Researcher: The site on this YlmC/YmxH family sporulation protein from Bacillota mixes nonpolar side chains with charged groups and exposed backbone, mostly on strands and loops. A binder has to cover greasy surface while compensating the polar groups it strips of water.

The target sequence is: MGEVPEEKRVCVRIYDLRQKEVINVVTCRRLGCVCDVEINLCTGCITALIVPGKAHICGILGRETEYVIPFSRVKQIGRDIILVDVCEEEILVKCKF

The starting nanobody is: EVQLVESGGGLVQPGGSLRLSCAASGFTFTSRSYIHWVRRAPGKGEELVARLRLSDGSTYYADSVKGRFTISADISKNTAYLQMNSLRVEDTAVYYCARIQLLEESYGDSGELDHWGQGTLVTVSS

Computed backbone of the complex, before any changes:
């Protein structure tokens, strides 16, 4: 035997996904690491990756934003990097919690 | 060994021209590559200067350089270029070349998807 199984599964644990840095191919900017995901509970599918907006003041509530990156905008998920194609100002939203 | 090596920086007077080169070794630029030139001026963060998408040749330029800078690539020489004309003092920076590579499969073991050069210094001064 030496054949790769015909059904290909590519899986990642959420812990490992959170270790990956998101880079926007449009701007070549590092947006940060994934901190959360949105999941459609009816289908079980991930619908978005959540990346925190940058904080400039440690421990102070001066920033309540996050990037909500639709999963459809993900171009590549590699070992250390997630490549996305986004308009950064359109995906930056106020945190709900 | 996989590398990007920038060259062509130096000291130039305002109004002058320089051409930066970015030579790839250990991998090739492909139609799935994005090539970026990013600069970092003293006391400032990184600024995307130009981007070339090799699949269709589309380009982007920062407003500060439009009409003065031109990004290009020669696939046969595995080299990208940034032609900089009408240089101004505010163009003084370290210029970095970066390649972002998309693979045919969107997932899986892909190794390094981005590669950065070490930078080349451009100084525009009288």
């Amino acid at each position: 035997m030496g054949e790769v199984p015909e059904e290909k599964r590519v899986c990642v644990r959420i812990y490992d996904l959170r270790q990956k840095e998101v880079i926007n191919v449009v701007t070549c900017r590092r947006l940060g690491c994934v901190c959360d995901v949105e999941i459609n509970l009816c289908t079980g599918c991930i619908t978005a990756l959540i990346v925190p907006g940058k904080a400039h003041i440690c421990g102070i509530l001066g920033r309540e934003t996050e990037y909500v990156i639709p999963f459809s905008r993900v171009k590549q998920i590699g070992r250390d990097i997630i490549l996305v194609d986004v308009c950064e100002e359109e995906i930056l939203v106020k945190c709900k919690f | 060994e996989v590398q990007l090596v920038e060259s062509g920086g130096g000291l130039v007077q305002p109004g002058g021209s320089l051409r930066l080169s970015c030579a790839a070794s250990g991998f090739t630029f492909t139609s799935r590559s994005y090539i970026h030139w990013v600069r970092r001026a003293p006391g400032k963060g990184e600024e995307l200067v130009a981007r070339l998408r090799l699949s269709d040749g589309s380009t982007y330029y920062a407003d500060s350089v439009k009409g003065r800078f031109t990004i290009s690539a020669d696939i046969s020489k595995n080299t990208a270029y940034l032609q900089m004309n009408s240089l101004r003092v505010e163009d003084t920076a370290v210029y970095y070349c970066a390649r972002i590579q998309l693979l045919e499969e969107s997932y899986g073991d892909s190794g390094e998807l981005d590669h950065w050069g070490q930078g080349t210094l451009v100084t525009v001064s009288s």

How do they meet?

Modeller: All the structures and outcomes here are computed predictions, with no experimental test behind them. The nanobody's CDR1, CDR2 and framework meet target Val25 to Cys28, while CDR3 extends along target Lys75 to Leu83. Each round alters the parent sequence, meaning the best design so far. Residues belong to the binder unless labelled as the target's, and numbering runs sequentially along each chain.

Researcher: Ser110 in CDR3 only grazes target Gly78 and Arg79. Assume Ser110→Asp is introduced. Is binding predicted to drop?

Modeller: No, it's predicted to rise, and Asp110 enters the parent sequence. It makes no lasting contact with the target, so the contacts don't explain the gain.

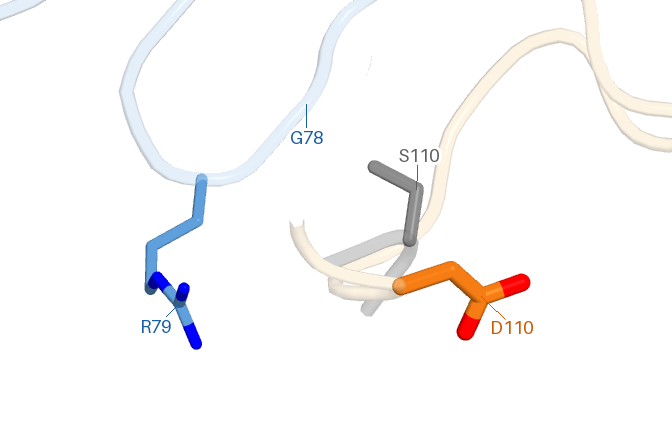
Ser110→Asp near target Gly78 and Arg79, with the old side chain gray, the new one orange and target residues blue. Throughout, dashed lines are the polar contacts of just the one model drawn; the text counts only contacts that most of the models share.

Researcher: Asp114 in CDR3 lies against target Ile23 and forms a salt bridge with target Arg30. Is Asp114→Arg expected to be favourable or unfavourable?

Modeller: Neither; it looks neutral, so Asp114 stays. Arginine loses the bridge but rests against target Ile23 and Cys28. Packing by its long side chain may offset the lost charge pairing.

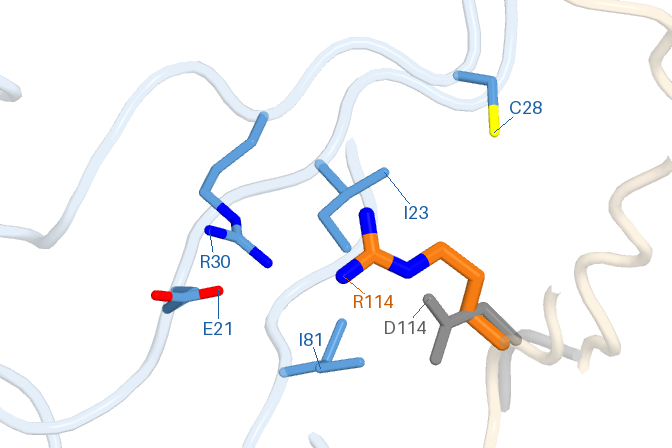
Asp114→Arg with target Glu21, Ile23, Cys28, Arg30 and Ile81.

Researcher: Leu113 in CDR3 sits against target Gln76 and Leu83. Say what Leu113→Phe does to the predicted interaction.

Modeller: It loosens it, and leucine is kept. The variant has no reliable placement, so I can only infer that the larger, rigid ring fits this space poorly.

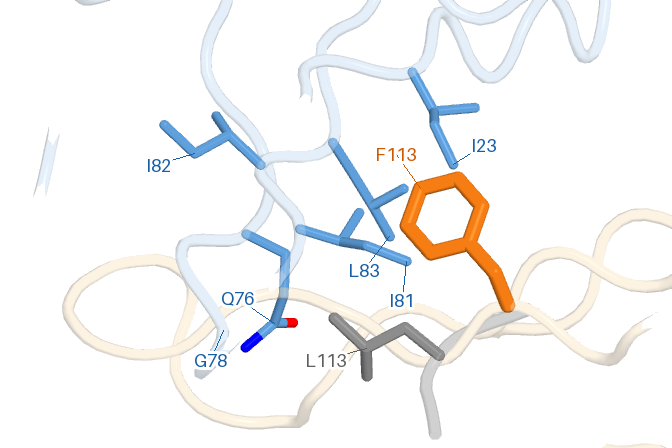
Leu113→Phe overlaid on the parent's pose, near target Gln76, Ile81 and Leu83.

Researcher: Tyr34 in CDR1 touches target Val25. In CDR3, Leu102 touches target Lys75 and Leu83, Leu103 meets target Gln76 through packing and a backbone hydrogen bond, and Leu113 touches target Gln76 and Leu83. Does Tyr34→Asn + Leu102→Arg + Leu103→Tyr + Leu113→Ile improve modelled recognition?

Modeller: No, predicted recognition worsens greatly, and the set is dropped. No trustworthy bound arrangement emerges. Making several packing residues more polar may be responsible, but no single substitution can be blamed.

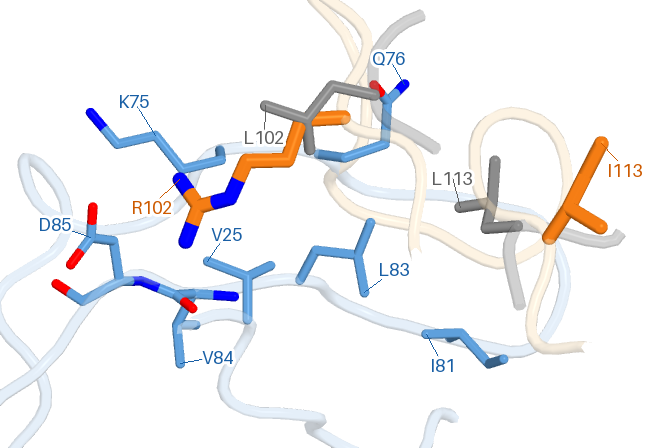
Leu102→Arg + Leu113→Ile overlaid on the parent's pose, near target Lys75, Gln76 and Leu83.

Researcher: Arg53 in CDR2 has no persistent partner on the target. Claim: the Arg53→Lys variant and the parent sequence are predicted to bind about equally. True or false?

Modeller: True, about equally, and Arg53 remains. Lysine finds no steady partner either and keeps the positive charge, so the target probably sees little difference.

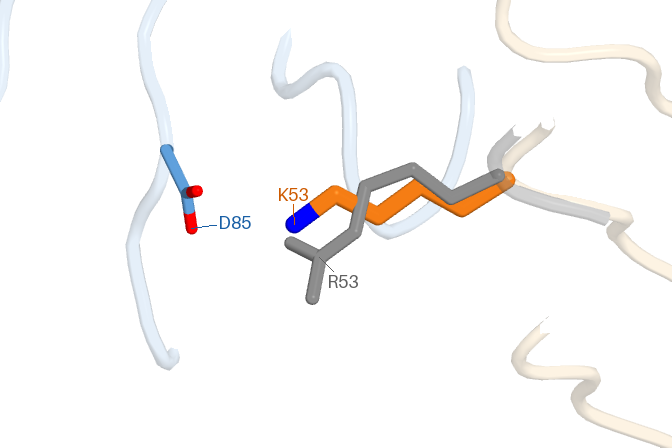
Arg53→Lys near target Asp85.

Researcher: Ile100 in CDR3 nestles among target Val25, Cys28 and Leu83. Is predicted binding enhanced by Ile100→Gly?

Modeller: No, it is greatly diminished, so isoleucine stays. The variant cannot be placed with confidence. Removing the side chain probably leaves a gap in a nonpolar cluster, and glycine may also make the loop floppier.

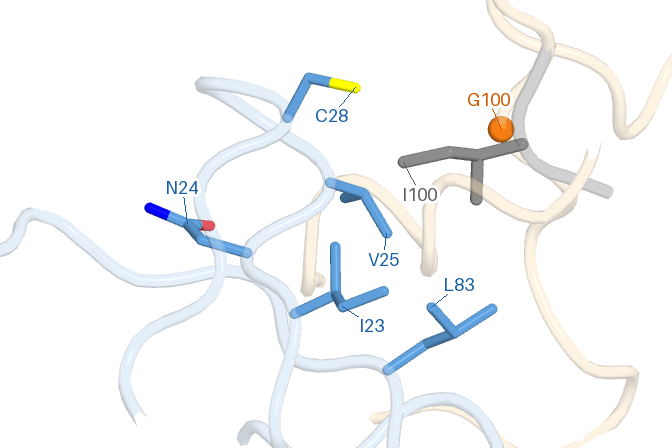
Ile100→Gly overlaid on the parent's pose, near target Val25, Cys28 and Leu83.

Researcher: Ser106 in CDR3 uses its backbone to hydrogen-bond with target Gln76 and the backbone of target Ile77. Assume Ser106→Phe is introduced. Is binding predicted to drop?

Modeller: No, it's predicted to rise, and Phe106 is carried forward. It keeps those bonds and packs against target Phe71, Val74, Lys75, Gln76 and Ile77. Gly108 and Asp110 also gain backbone-to-backbone bonds with target Arg79, while Leu113 loses touch with target Gln76. The likely benefit is that the ring buries nonpolar surface beyond serine's reach.

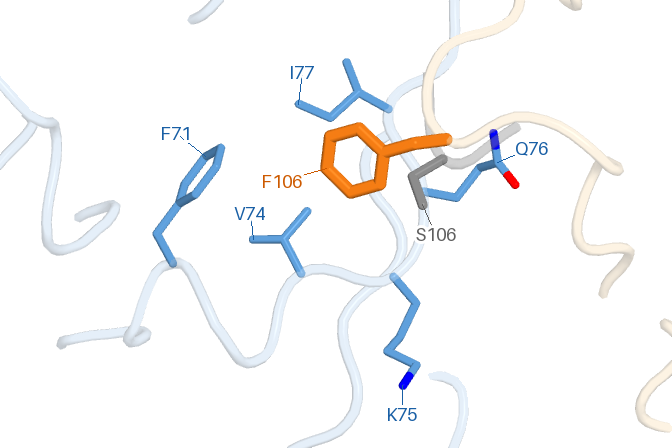
Ser106→Phe with target Phe71, Val74, Lys75, Gln76 and Ile77.

Researcher: Arg51 in CDR2 touches target Val26 and hydrogen-bonds to its backbone. Leu102 touches target Leu83, Asp110 pairs backbones with target Arg79, and Asp114 meets target Ile23 and bridges to target Arg30. Is Arg51→Met + Leu102→Ile + Asp110→Ser + Asp114→Leu favourable or unfavourable?

Modeller: Favourable in the prediction, and all four enter the parent sequence. Met51 still touches target Val26, and Ile102 target Leu83. Ser110 has no lasting contact, and Leu114 just brushes target Ile23, Cys28, Arg30 and Ile81.

Elsewhere, Arg53 gains a salt bridge with target Asp85, and Asp109 settles against target Arg79. Gly108 loses its bond to target Arg79, and Leu113 its contact with target Ile81. Having fewer charges beside nonpolar surface may lower the cost of shedding water, but the credit belongs to the whole set.

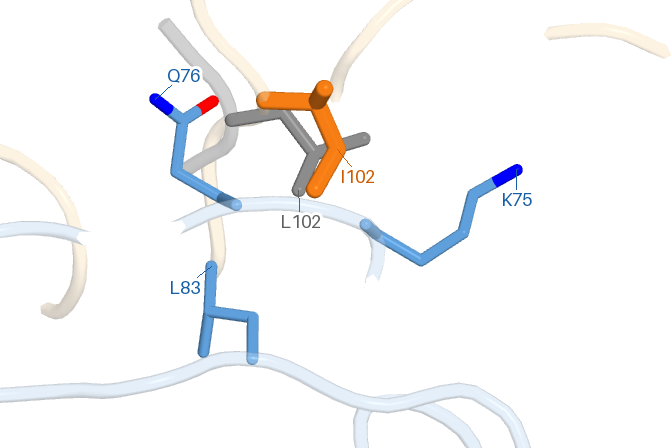
Leu102→Ile with target Lys75, Gln76 and Leu83.

Researcher: The backbone of Glu105 in CDR3 hydrogen-bonds to target Gln76. Say what Glu105→Asp does to the interaction.

Modeller: Nothing notable; the predicted interaction holds, and Glu105 stays. Aspartate keeps that bond and forms a salt bridge with target Lys8, while Gly108 loses a backbone bond with target Ile77. These changes may cancel.

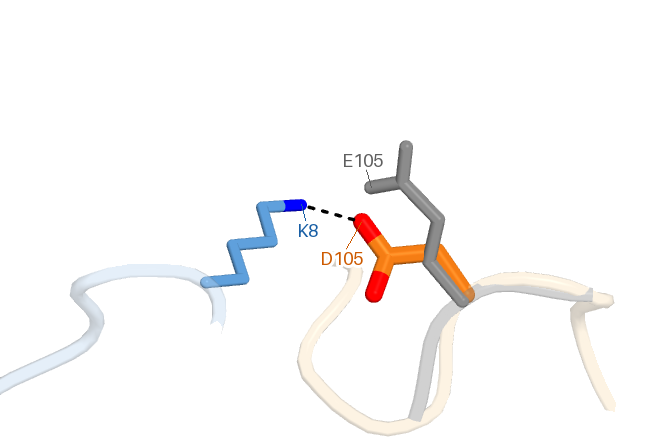
Glu105→Asp near target Lys8.

Researcher: Ile100 still sits among target Val25, Cys28 and Leu83. Does Ile100→Arg confer improved recognition?

Modeller: No, modelled recognition worsens sharply, and the substitution is discarded. There is no dependable complex to inspect, but a long, charged side chain would probably be costly to bury among these nonpolar neighbours.

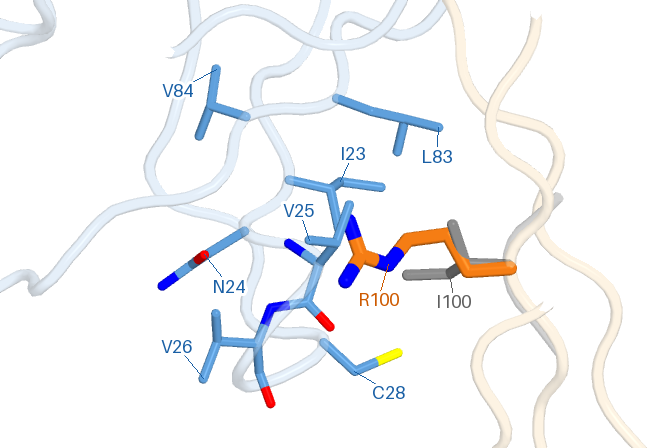
Ile100→Arg overlaid on the parent's pose, near target Ile23, Val25, Cys28 and Leu83.

Researcher: Take the same isoleucine and the same contacts. Claim: the Ile100→Pro variant and the parent sequence bind about equally. True or false?

Modeller: False; the variant is predicted to bind far worse, so Ile100 stays. Its placement is again uncertain. Proline is nonpolar, but its ring constrains the backbone and has less reach, which suggests that shape matters here as well as greasiness.

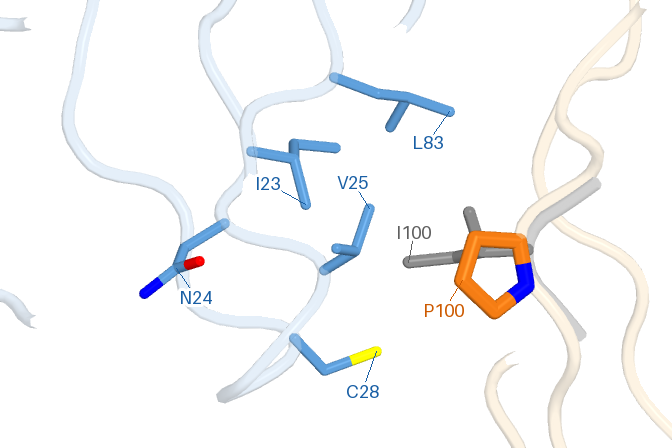
Ile100→Pro with target Ile23, Val25, Cys28 and Leu83.

Researcher: Met51 rests on target Val26. Is predicted binding enhanced by Met51→Arg?

Modeller: No, it is essentially unaltered, and methionine remains. Arginine touches target Val26 and restores the hydrogen bond to its backbone. Glu105 gains a salt bridge with target Lys8 as Arg53 loses its bridge with target Asp85. The level outcome suggests that Met51 alone does not account for the gain from the set that introduces it.

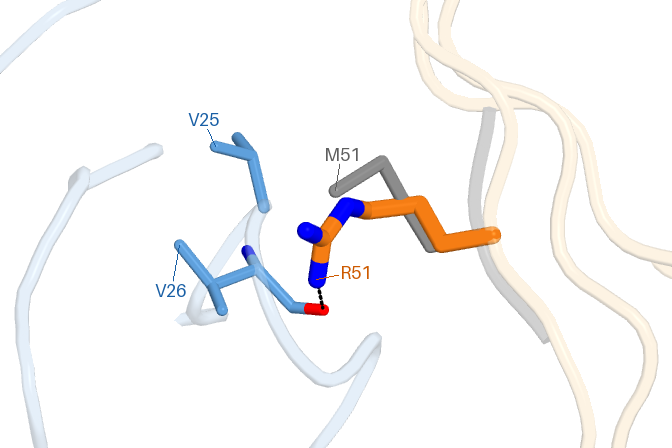
Met51→Arg with target Val25 and Val26.

Researcher: Phe106 lies against target Phe71 and target Val74 through Ile77. Assume Phe106→Tyr is introduced. Is binding predicted to drop?

Modeller: Yes, it's predicted to drop, and phenylalanine is retained. Tyrosine keeps the backbone bonds but packs only against target Val74 and Lys75, while Leu113 regains target Ile81. The added hydroxyl may be awkward to bury, preventing the ring from seating against target Phe71.

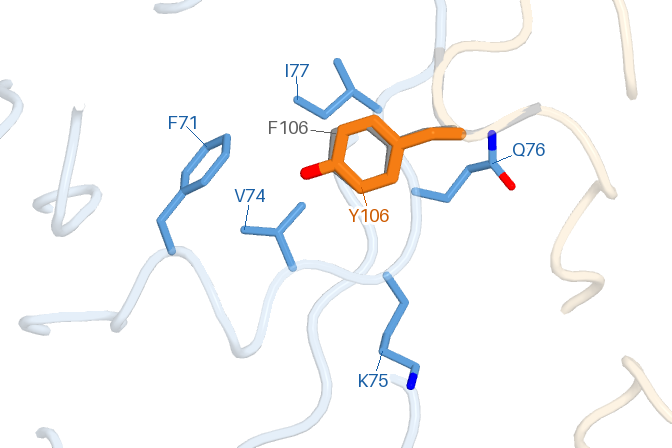
Phe106→Tyr with target Phe71, Val74, Lys75, Gln76 and Ile77.

Researcher: Asp109 in CDR3 leans on target Arg79. State whether Asp109→Ile is favourable or unfavourable for binding.

Modeller: It is predicted to be unfavourable, so Asp109 stays. Isoleucine only skims target Gly78 and Arg79, although Leu113 picks up target Ile81. A negative side chain probably suits the neighbouring positive arginine better than a hydrocarbon does, even without a steady salt bridge.

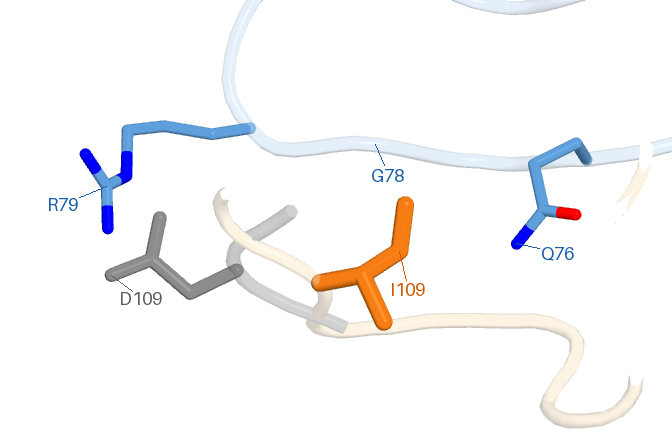
Asp109→Ile with target Gln76, Gly78 and Arg79.

Researcher: Return to Phe106, which covers target Phe71 and target Val74 through Ile77. Say what Phe106→Ser does to the interaction.

Modeller: It loosens the modelled interaction, so the parent sequence stands. Serine preserves the backbone bonds to target Gln76 and Ile77 but gives up the packing. That supports the inference that the ring itself supplies the advantage.

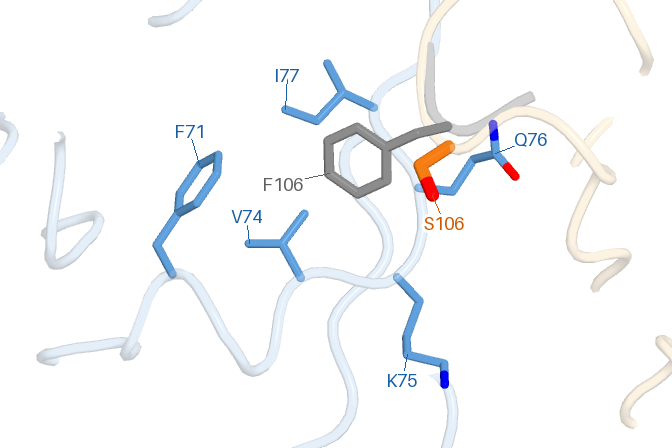
Phe106→Ser with target Phe71, Val74, Lys75, Gln76 and Ile77.

Researcher: Leu114 makes only glancing contact with target Ile23, Cys28, Arg30 and Ile81. Does Leu114→Phe confer improved recognition?

Modeller: No, predicted recognition worsens, and leucine is kept. Phenylalanine does pack against target Ile23, Cys28 and Arg30, so the contacts alone don't explain the loss. Accommodating a rigid ring may cost more than the added packing returns.

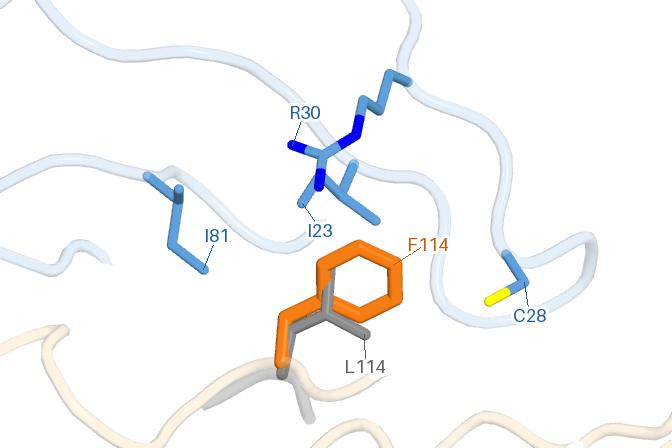
Leu114→Phe with target Ile23, Cys28, Arg30 and Ile81.

Researcher: Tyr34 in CDR1 rests against target Val25. Claim: the Tyr34→Leu variant and the parent sequence bind about equally. True or false?

Modeller: False; the variant is predicted to bind far worse, and Tyr34 remains. Leucine holds no lasting contact, and the nanobody shifts on the target. Ile102 loses target Leu83, and Phe106 loses target Phe71. Tyrosine may therefore help position CDR3 as well as making its own contact.

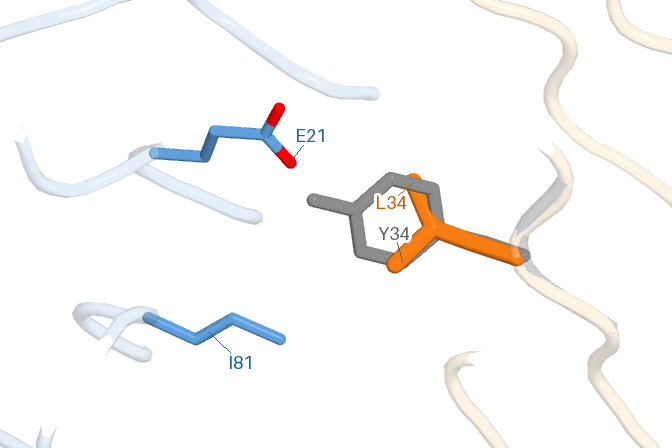
Tyr34→Leu with the parent overlaid on the variant's pose, near target Glu21 and Ile81.

Researcher: Start again from Tyr34 against target Val25. Is binding enhanced by Tyr34→Gly?

Modeller: No, predicted binding is greatly diminished, so tyrosine is retained. No reliable complex emerges. Since neither leucine nor glycine stands in for it, the broad ring probably provides support that smaller residues cannot.

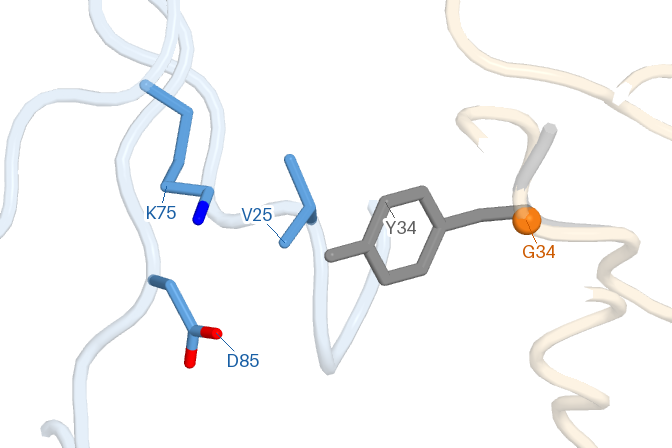
Tyr34→Gly overlaid on the parent's pose, near target Val25, Lys75 and Asp85.

Researcher: Tyr107 in CDR3 lies against target Val10 and Ile77. Assume Tyr107→Thr is introduced. Is binding predicted to drop?

Modeller: No, it's predicted to stay level, and the parent sequence keeps Tyr107. Threonine still touches target Val10 but not target Ile77, and Gly108 loses its backbone bond to that isoleucine. Those contacts appear to contribute little here.

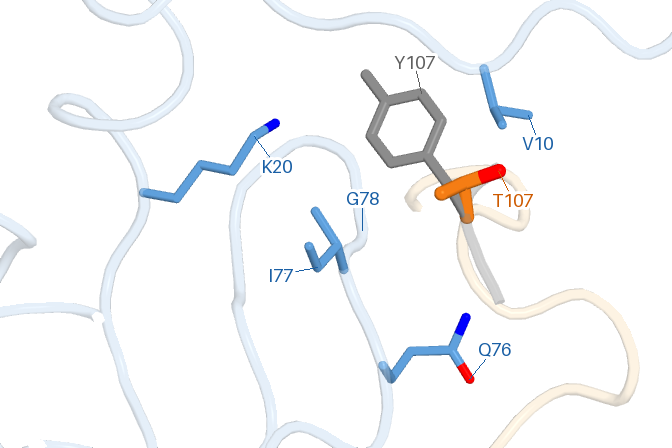
Tyr107→Thr with target Val10, Lys20, Gln76, Ile77 and Gly78.

Researcher: Which design ranks highest overall?

Modeller: The one carrying Arg51→Met + Leu102→Ile + Ser106→Phe + Asp114→Leu, with position 110 back at its starting serine. It is predicted to bind far better than the starting nanobody, with moderate confidence in the modelled interface.

Its sequence is: EVQLVESGGGLVQPGGSLRLSCAASGFTFTSRSYIHWVRRAPGKGEELVAMLRLSDGSTYYADSVKGRFTISADISKNTAYLQMNSLRVEDTAVYYCARIQILEEFYGDSGELLHWGQGTLVTVSS

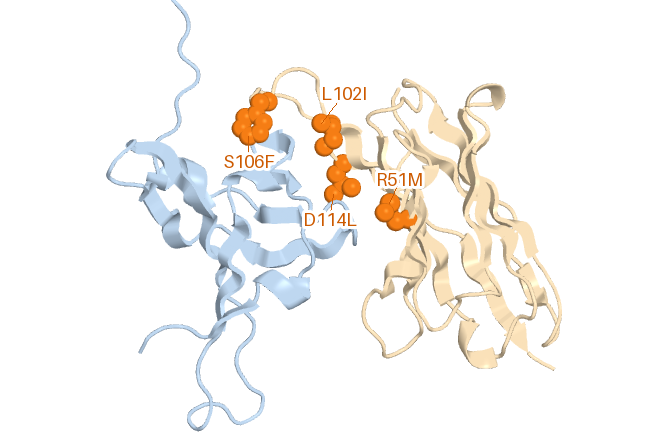
The whole final complex, with the target pale blue, the binder pale orange and the side chains that differ from the start as orange spheres.

Researcher: What does this target want from a binder?

Modeller: The predictions favour well-fitted nonpolar packing in two places. One centres on target Val25, Cys28 and Leu83, met by the branched Ile100 and the aromatic Tyr34, with Ile102 and Leu113 alongside. The other lies around target Phe71 and Val74, where position 106 does best with a plain phenyl ring. CDR3 backbone hydrogen bonds to target Gln76 and Ile77 accompany that packing, and aspartate is preferred to isoleucine at 109, beside target Arg79.

Positions 51, 53, 105 and 107 tolerate the alternatives tried, and the salt bridges appear exchangeable. The predictions argue against glycine, proline or arginine at 100, shrinking Tyr34, adding a hydroxyl to Phe106 or removing its ring, and putting phenylalanine at 113 or 114. They favour side chains whose shape fits the site over simply adding greasy bulk.